Researcher: The target is dTDP-4-dehydrorhamnose 3,5-epimerase from Flavobacteriales.

Target sequence: MELPGIIEGGKHSDDRGNLFFNRNFDASEIKRIYFIENKDIHFVRGWTGHKIEQRWFTASHGSFIIKLVTLEDFEKSKKEPQIFEFELNSKKLDIIHIPKGYATAIQSKETDSKLLVMADYRLGEINDDYRYPLDYFENL

Starting minibinder: QPLSRKERHLRYLQGELAEVQARKANGGKIVNQESGQTAEARIAFARREIAKVEQEVQEERQQQQ

A model of the two together, with the target as the first chain:
């Protein structure tokens, strides 16, 4: 089972301004992109998961808290699910890799936060959207 | 008695199905803009998921008898 993780990026500043870059990210798998903006910092978007598709998240503006739980833990109704939690900001092009088999919950930490989402399947190619209520695990 | 996790999941999926059906009745063709999923595809997918969770809820209730 592949683990989610941060693909660490960087920022270079000089007289021309800023360059945000990620030397560790291979974009060749990306087939579509979109942006997410939550309506406010209290809203949590999720749980949404994929069994076939992968996702990559980066903050173009502001910052986010991203929680991940495997779809297996949902299906087995695990008493104590393993929760992966990432803080993602827009200071240096960090990217979260979300392997197949995970559901995500996305919350903005500040106003005007914007999340770039990258996916490895083309628009309309598959139906792979599994959803669970946010309160599925009573103690989270 | 409070609802179990499986019962809450079932109600959640049924609510989403009803919303998609209402959108289709009002002429909506695409119900997921990021993936391009059609109303028809979402309804079919949701019905399969509901059927699975309904069976899980029935099994839970039989274990409590």
């Amino acid at each position: 089972m592949e683990l989610p993780g941060i693909i660490e990026g960087g920022k270079h500043s000089d007289d021309r301004g800023n360059l945000f870059f990620n030397r560790n990210f291979d974009a060749s798998e990306i087939k579509r992109i979109y942006f997410i903006e939550n309506k406010d910092i209290h809203f949590v978007r999720g749980w949404t998961g994929h069994k076939i598709e992968q996702r990559w998240f980066t903050a173009s503006h502001g910052s986010f808290i991203i929680k991940l739980v495997t779809l297996e833990d949902f299906e087995k109704s695990k008493k104590e699910p393993q929760i992966f939690e990432f803080e993602l900001n827009s200071k240096k092009l960090d990217i979260i890799h979300i392997p197949k088999g995970y559901a995500t919950a996305i919350q903005s930490k500040e106003t005007d936060s914007k999340l770039l989402v990258m996916a490895d399947y083309r628009l309309g190619e598959i139906n792979d959207d599994y959803r669970y209520p946010l309160d599925y695990f009573e103690n989270l | 008695q409070p609802l179990s996790r499986k019962e809450r999941h079932l109600r959640y999926l049924q609510g989403e199905l009803a919303e998609v059906q209402a959108r289709k009745a009002n002429g909506g063709k695409i119900v997921n803009q990021e993936s391009g999923q059609t109303a028809e595809a979402r309804i079919a997918f949701a019905r399969r998921e509901i059927a699975k969770v309904e069976q899980e809820v029935q099994e839970e209730r039989q274990q409590q008898q």

Modeller: Every structure here is predicted, and every verdict on binding is computed from those structures, not measured.

Researcher: The first design combines Y12L, E34K and F45A. Y12, in binder helix 1, packs against target R131, Y132 and P133. Loop residue E34 lies on target Y34 and hydrogen-bonds through its backbone to target R32. F45, in helix 2, rests on target N127, D129 and Y130.

Modeller: Together they are predicted to destabilize the complex strongly. No reliable pose emerges. Removing aromatic packing from both helices may be too costly, but the edits can't be separated.

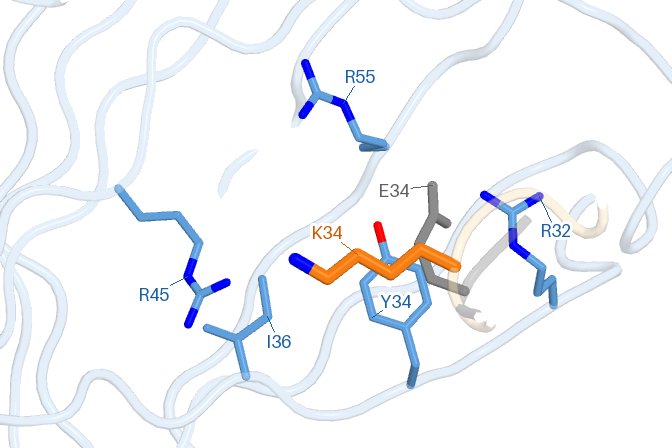
E34K near target R32 and Y34, with the old side chain gray, the new one orange and target residues blue. Only one of the repeated predictions is pictured each time, with dashes for its possible hydrogen bonds; the description keeps to bonds found in a majority of the models.

Researcher: What about F45M alone, replacing the ring on target N127, D129 and Y130?

Modeller: It is predicted to be deleterious. Methionine packs on target D128, D129 and Y130, and binder R42 gains a salt bridge to target D129, but binder H9 loses its hydrogen bond to target R131. A flexible chain probably braces this loop less well than a flat ring.

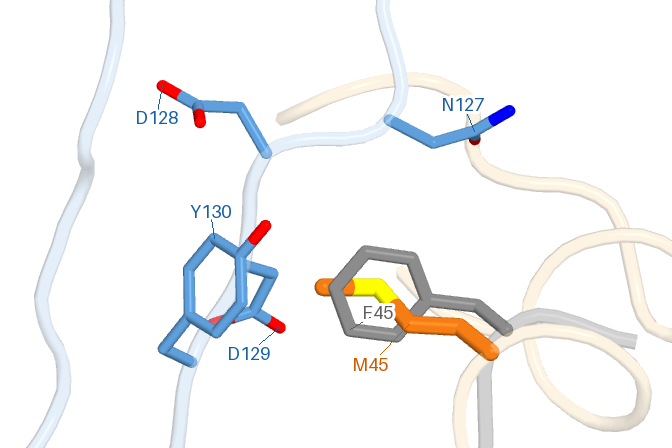
F45M beside target N127, D128, D129 and Y130.

Researcher: And F45S, at that same patch?

Modeller: Serine is predicted to destabilize the complex severely. It makes no lasting contact, and binder R42 loses its hydrogen bond to the target D129 backbone. Alongside methionine, this suggests the position needs nonpolar bulk.

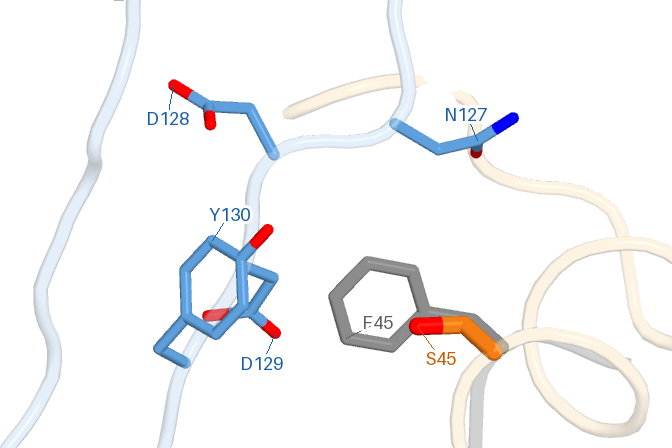
F45S with target N127, D128, D129 and Y130.

Researcher: Y12I replaces the tyrosine spanning target R131, Y132 and P133.

Modeller: That is predicted to be highly deleterious. Isoleucine packs only on P133, and helix 1 rearranges its contacts, with binder R5 losing target F137 and E138. A short, branched side chain seemingly can't cover the patch.

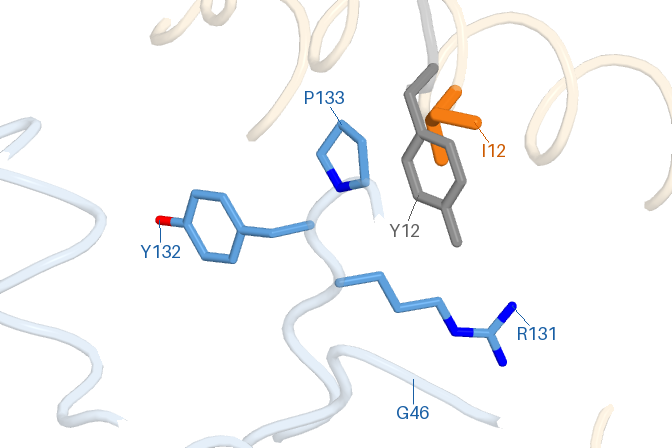
Y12I beside target R131, Y132 and P133.

Researcher: Next come R5H, G36S and F45V. R5, in helix 1, hydrogen-bonds to the backbones of target S77, K78 and Y136, packs on Y136 and F137, and pairs with E138. Loop residue G36 grazes target L123 and G124, and F45 covers its usual patch.

Modeller: The set is predicted to destabilize the complex greatly, leaving no trustworthy pose. Shortening both R5 and F45 plausibly weakens separate anchors at once.

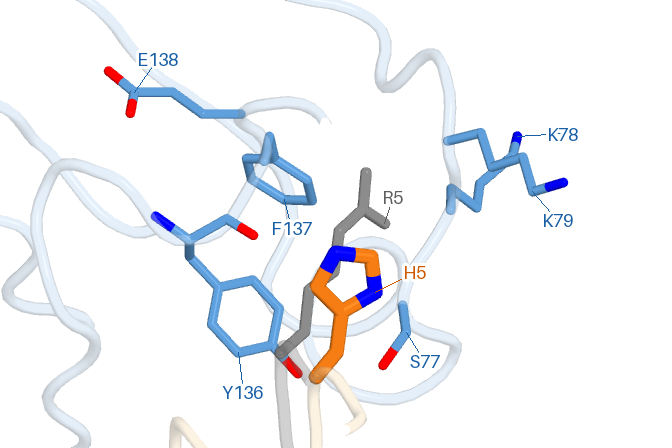
R5H near target S77, K78, Y136, F137 and E138.

Researcher: How do L13F, E34M and A41G fare? L13, in helix 1, brushes target R131, E34 contacts target R32 and Y34, and A41, in helix 2, skims target N127.

Modeller: They are predicted to be deleterious. F13 reaches target Y132 and P133, M34 keeps the old contacts, and G41 has no steady partner. The binder shifts, and its R5 loses bonds to target S77 and K78. The added packing apparently doesn't repay that displacement.

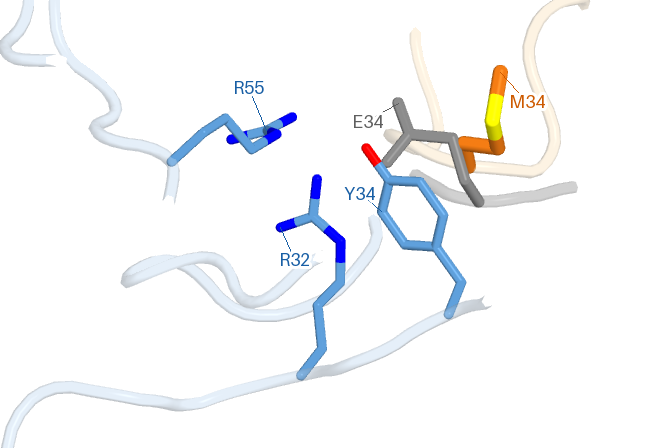
E34M beside target R32, Y34 and R55.

Researcher: Consider R8Y, Y12W and E34V. R8, in helix 1, bonds to the backbones of target D135 and Y136 and pairs with E138. Y12 covers target R131 to P133, and E34 meets target R32 and Y34.

Modeller: This design is predicted to be strongly deleterious. W12 and V34 retain their partners, while Y8 packs on target P133 and D135 and hydrogen-bonds to D135. Binder R5 and R8 both lose their salt bridges to target E138, and binder H9 loses its bond to target R131. The bulkier rings may unsettle helix 1.

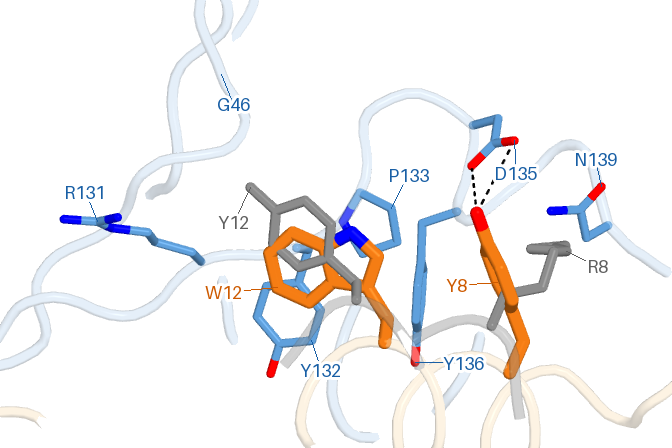
R8Y and Y12W near target R131, Y132, P133 and D135.

Researcher: What of R5K, where arginine engages target S77, K78 and Y136 to E138?

Modeller: The swap is predicted to be neutral, so the starting design remains the incumbent. Lysine packs on target S77, Y136 and F137 without the hydrogen bonds or salt bridge. A long, positive side chain may be enough.

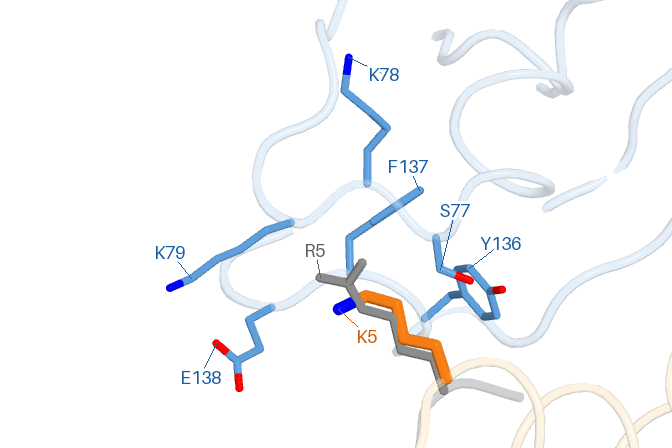
R5K among target S77, K78, Y136, F137 and E138.

Researcher: Now H9Q, L13E and N32D. H9, in helix 1, bonds to the target R131 backbone and packs on Y132 and Y136. L13 grazes target R131, and loop residue N32 hydrogen-bonds to target D129.

Modeller: These are predicted to destabilize the complex sharply. With no dependable pose, I can only infer that losing the histidine ring, or placing an acid beside target D129, hurts.

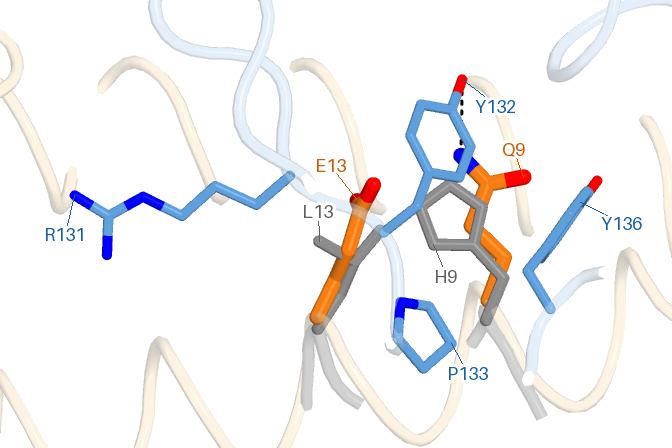
H9Q and L13E near target R131, Y132, P133 and Y136.

Researcher: A46L changes a helix 2 residue with no steady target contact.

Modeller: It is predicted to stabilize the complex, and this design becomes the incumbent. Leucine has no steady target contact either, so the contacts don't explain the gain. It might improve the binder's own packing.

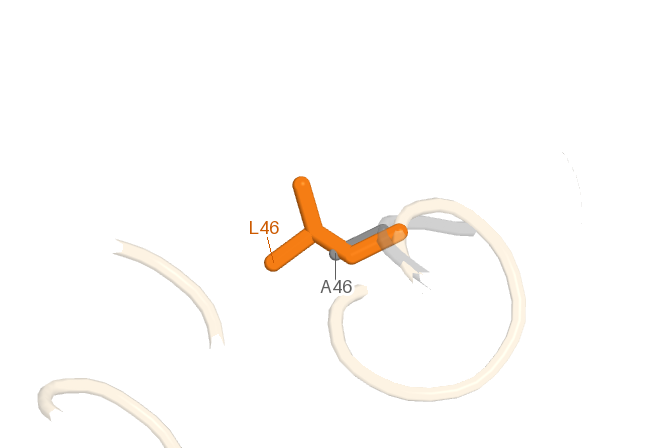
A46L, with no target residue close enough to be drawn.

Researcher: On that background come R8L, Y12L and F45M. R8 now pairs with target D135 and bonds to its backbone and that of Y136. Y12 and F45 hold their original patches.

Modeller: The combination is predicted to be neutral and isn't kept. L8 only brushes target P133 and D135, and M45 packs on Y130 alone. L12 still spans target R131 to P133, unlike isoleucine, so coverage may matter more than aromaticity. Why F45M is tolerated in this setting is unclear.

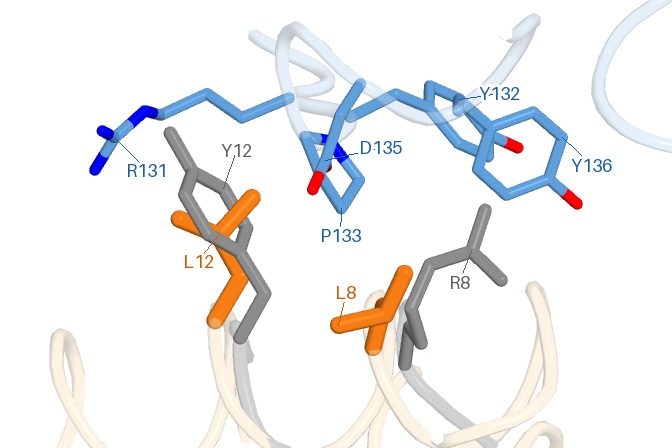
Y12L and R8L beside target R131, Y132, P133 and D135.

Researcher: Then R5E, H9M and Q33Y? R5 holds target S77, K78, Y136 and F137, H9 contacts target R131, Y132 and Y136, and loop residue Q33 grazes target L123.

Modeller: They are predicted to be very deleterious. E5 packs only on target S77 and sits near the like-charged E138. M9 keeps the packing but can't supply histidine's hydrogen bond, Y33 adds little, and binder R8 loses its bonds to target D135. Repulsion probably contributes.

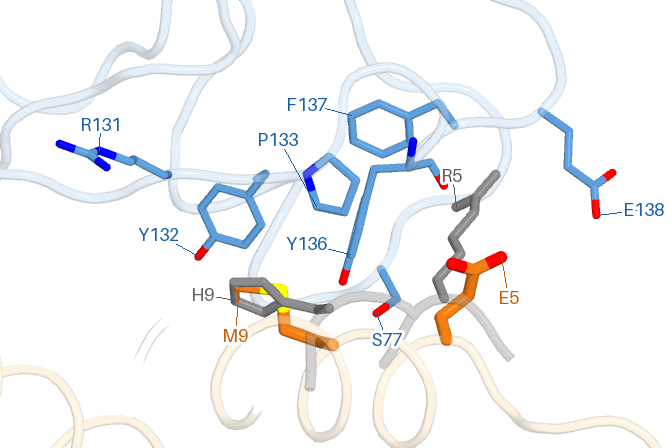
R5E and H9M near target S77, R131, Y132, Y136 and E138.

Researcher: R5T, Y12A and E16D all shorten helix 1 side chains. R5 and Y12 sit as before, and E16 forms a salt bridge with target R131.

Modeller: This set is predicted to destabilize the complex. T5 packs only on target Y136, A12 only on P133, and D16 no longer reaches R131. Binder H9 also loses its hydrogen bond. Lost reach is the likely common cause.

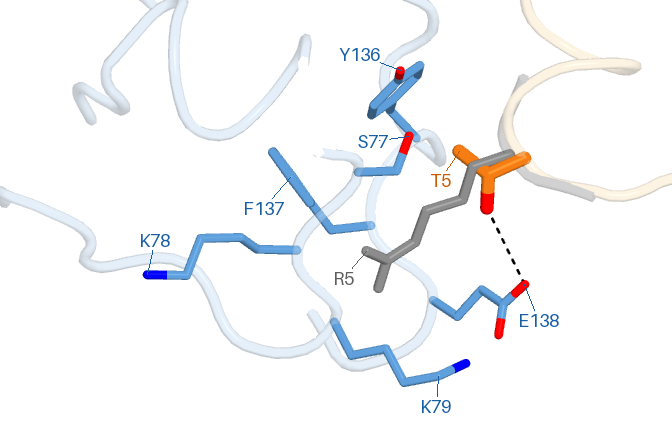
R5T near target S77, K78, Y136 and F137.

Researcher: What about G28E, S35D and E56D? G28 in the loop and E56 in helix 2 have no steady target contact. S35, also in the loop, bonds backbone to backbone with target G124.

Modeller: The trio is predicted to be beneficial and joins A46L in the incumbent. D35 keeps the backbone bond, though it lies near the like-charged target D129, while E28 and D56 stay off the interface. Binder K52 loses a salt bridge to target E75. These contacts don't account for the improvement, and no single edit can be credited.

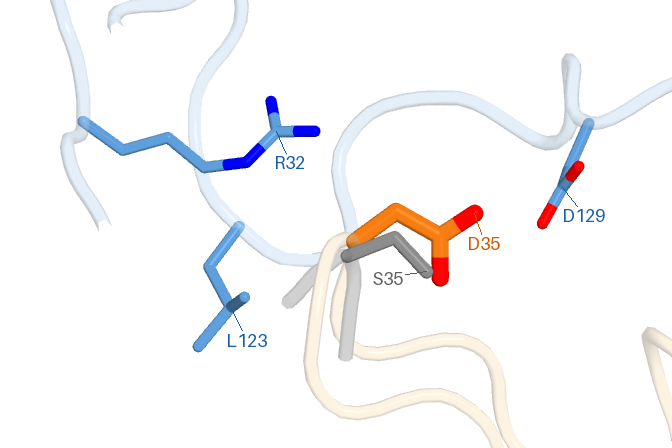
S35D near target R32, L123 and D129.

Researcher: Take R5P, V31G and Q37E. R5 has its full network, including target E138. In the loop, V31 has no steady partner, and Q37 packs on and hydrogen-bonds to target N127.

Modeller: A large destabilization of the complex is predicted. P5 merely packs on target S77 and Y136, G31 remains unengaged, and E37 loses N127 and lies near the negative D129. Binder N32 and E34 lose contacts too, suggesting that added charge or flexibility dislodges the loop.

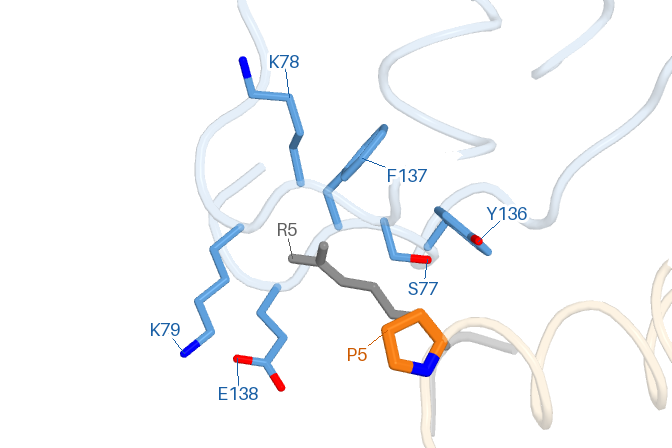
R5P beside target S77, K78, Y136 and F137.

Researcher: How about R5E, H9A and Y12W, whose original residues together cover target R131 to P133, Y136 to E138, S77 and K78?

Modeller: That is predicted to be severely deleterious, and no credible pose forms. Reversing a charge while removing the histidine probably undermines helix 1.

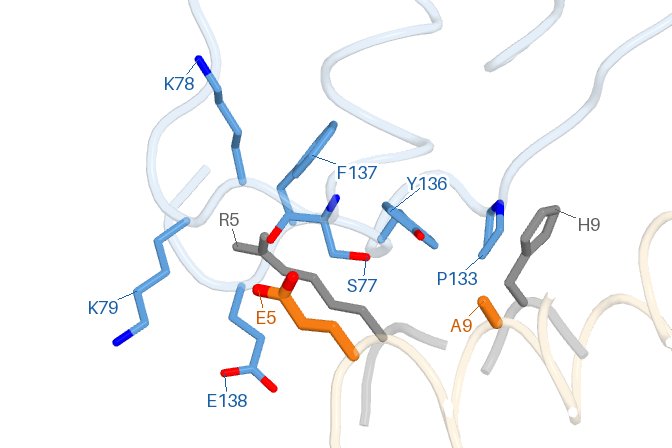
R5E and H9A near target S77, P133, Y136 and E138.

Researcher: R42H alters a helix 2 arginine that bonds to the target D129 backbone and lies near the similarly charged R131.

Modeller: It is predicted to destabilize the complex substantially. Histidine only skims target R131, binder E16 loses its salt bridge there, and the binder's loop moves to other partners. Arginine's reach to the backbone appears to outweigh any repulsion.

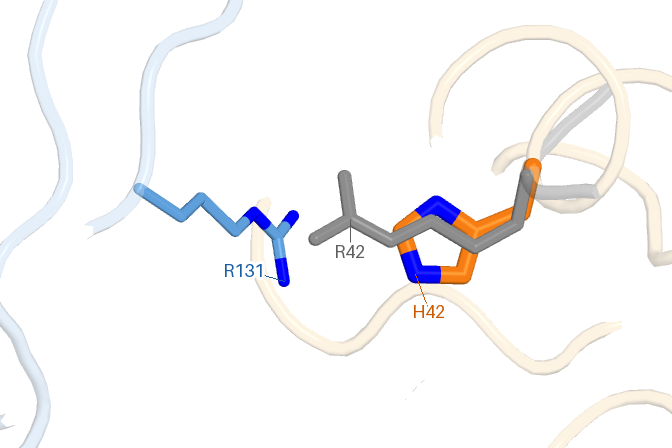
R42H near target R131, with the old binder laid onto the new pose.

Researcher: And R5T, G36S and R42Y? R5 holds its usual network, G36 grazes target L123 and G124, and R42 bonds to target D129.

Modeller: These are predicted to be strongly deleterious, with no convincing pose. Losing both arginines is a plausible cause, though G36S may contribute.

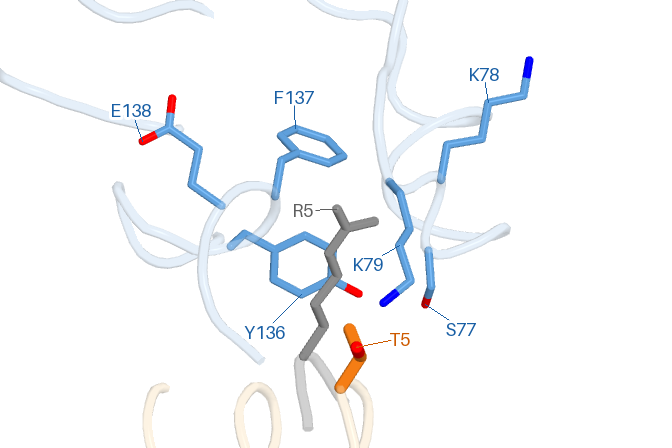
R5T near target S77, K78, Y136, F137 and E138.

Researcher: Which design is best overall?

Modeller: The one carrying G28E, S35D, A46L and E56D. It is predicted to stabilize the complex greatly relative to the start, with a confidently modelled interface.

Final sequence: QPLSRKERHLRYLQGELAEVQARKANGEKIVNQEDGQTAEARIAFLRREIAKVEQDVQEERQQQQ

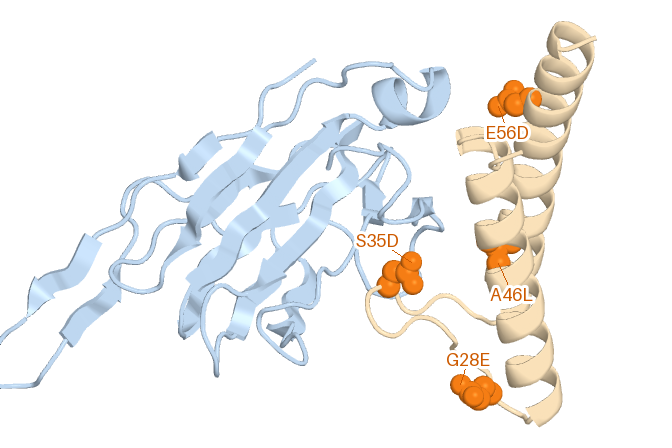
The final complex, with the target pale blue, the binder pale orange and the changed side chains as orange spheres.

Researcher: So what does this target want from a binder?

Modeller: The predictions favor preserving the grip on target N127 to E138. On the binder, that means arginine or lysine at 5, a side chain at 12 that spans target R131 to P133, such as tyrosine or perhaps leucine, arginine at 42, and nonpolar bulk at 45, preferably phenylalanine. Binder H9, E16, N32 and Q37 supply polar contacts that seem worth keeping, although they are only changed in combinations, while R8 looks more negotiable.

The predictions disfavor shrinking these anchors, isoleucine at 12 and, less certainly, acids at 5, 32 or 37, near target E138 and D129. The predicted gains come from designs that leave the anchors intact and mostly alter positions away from the interface.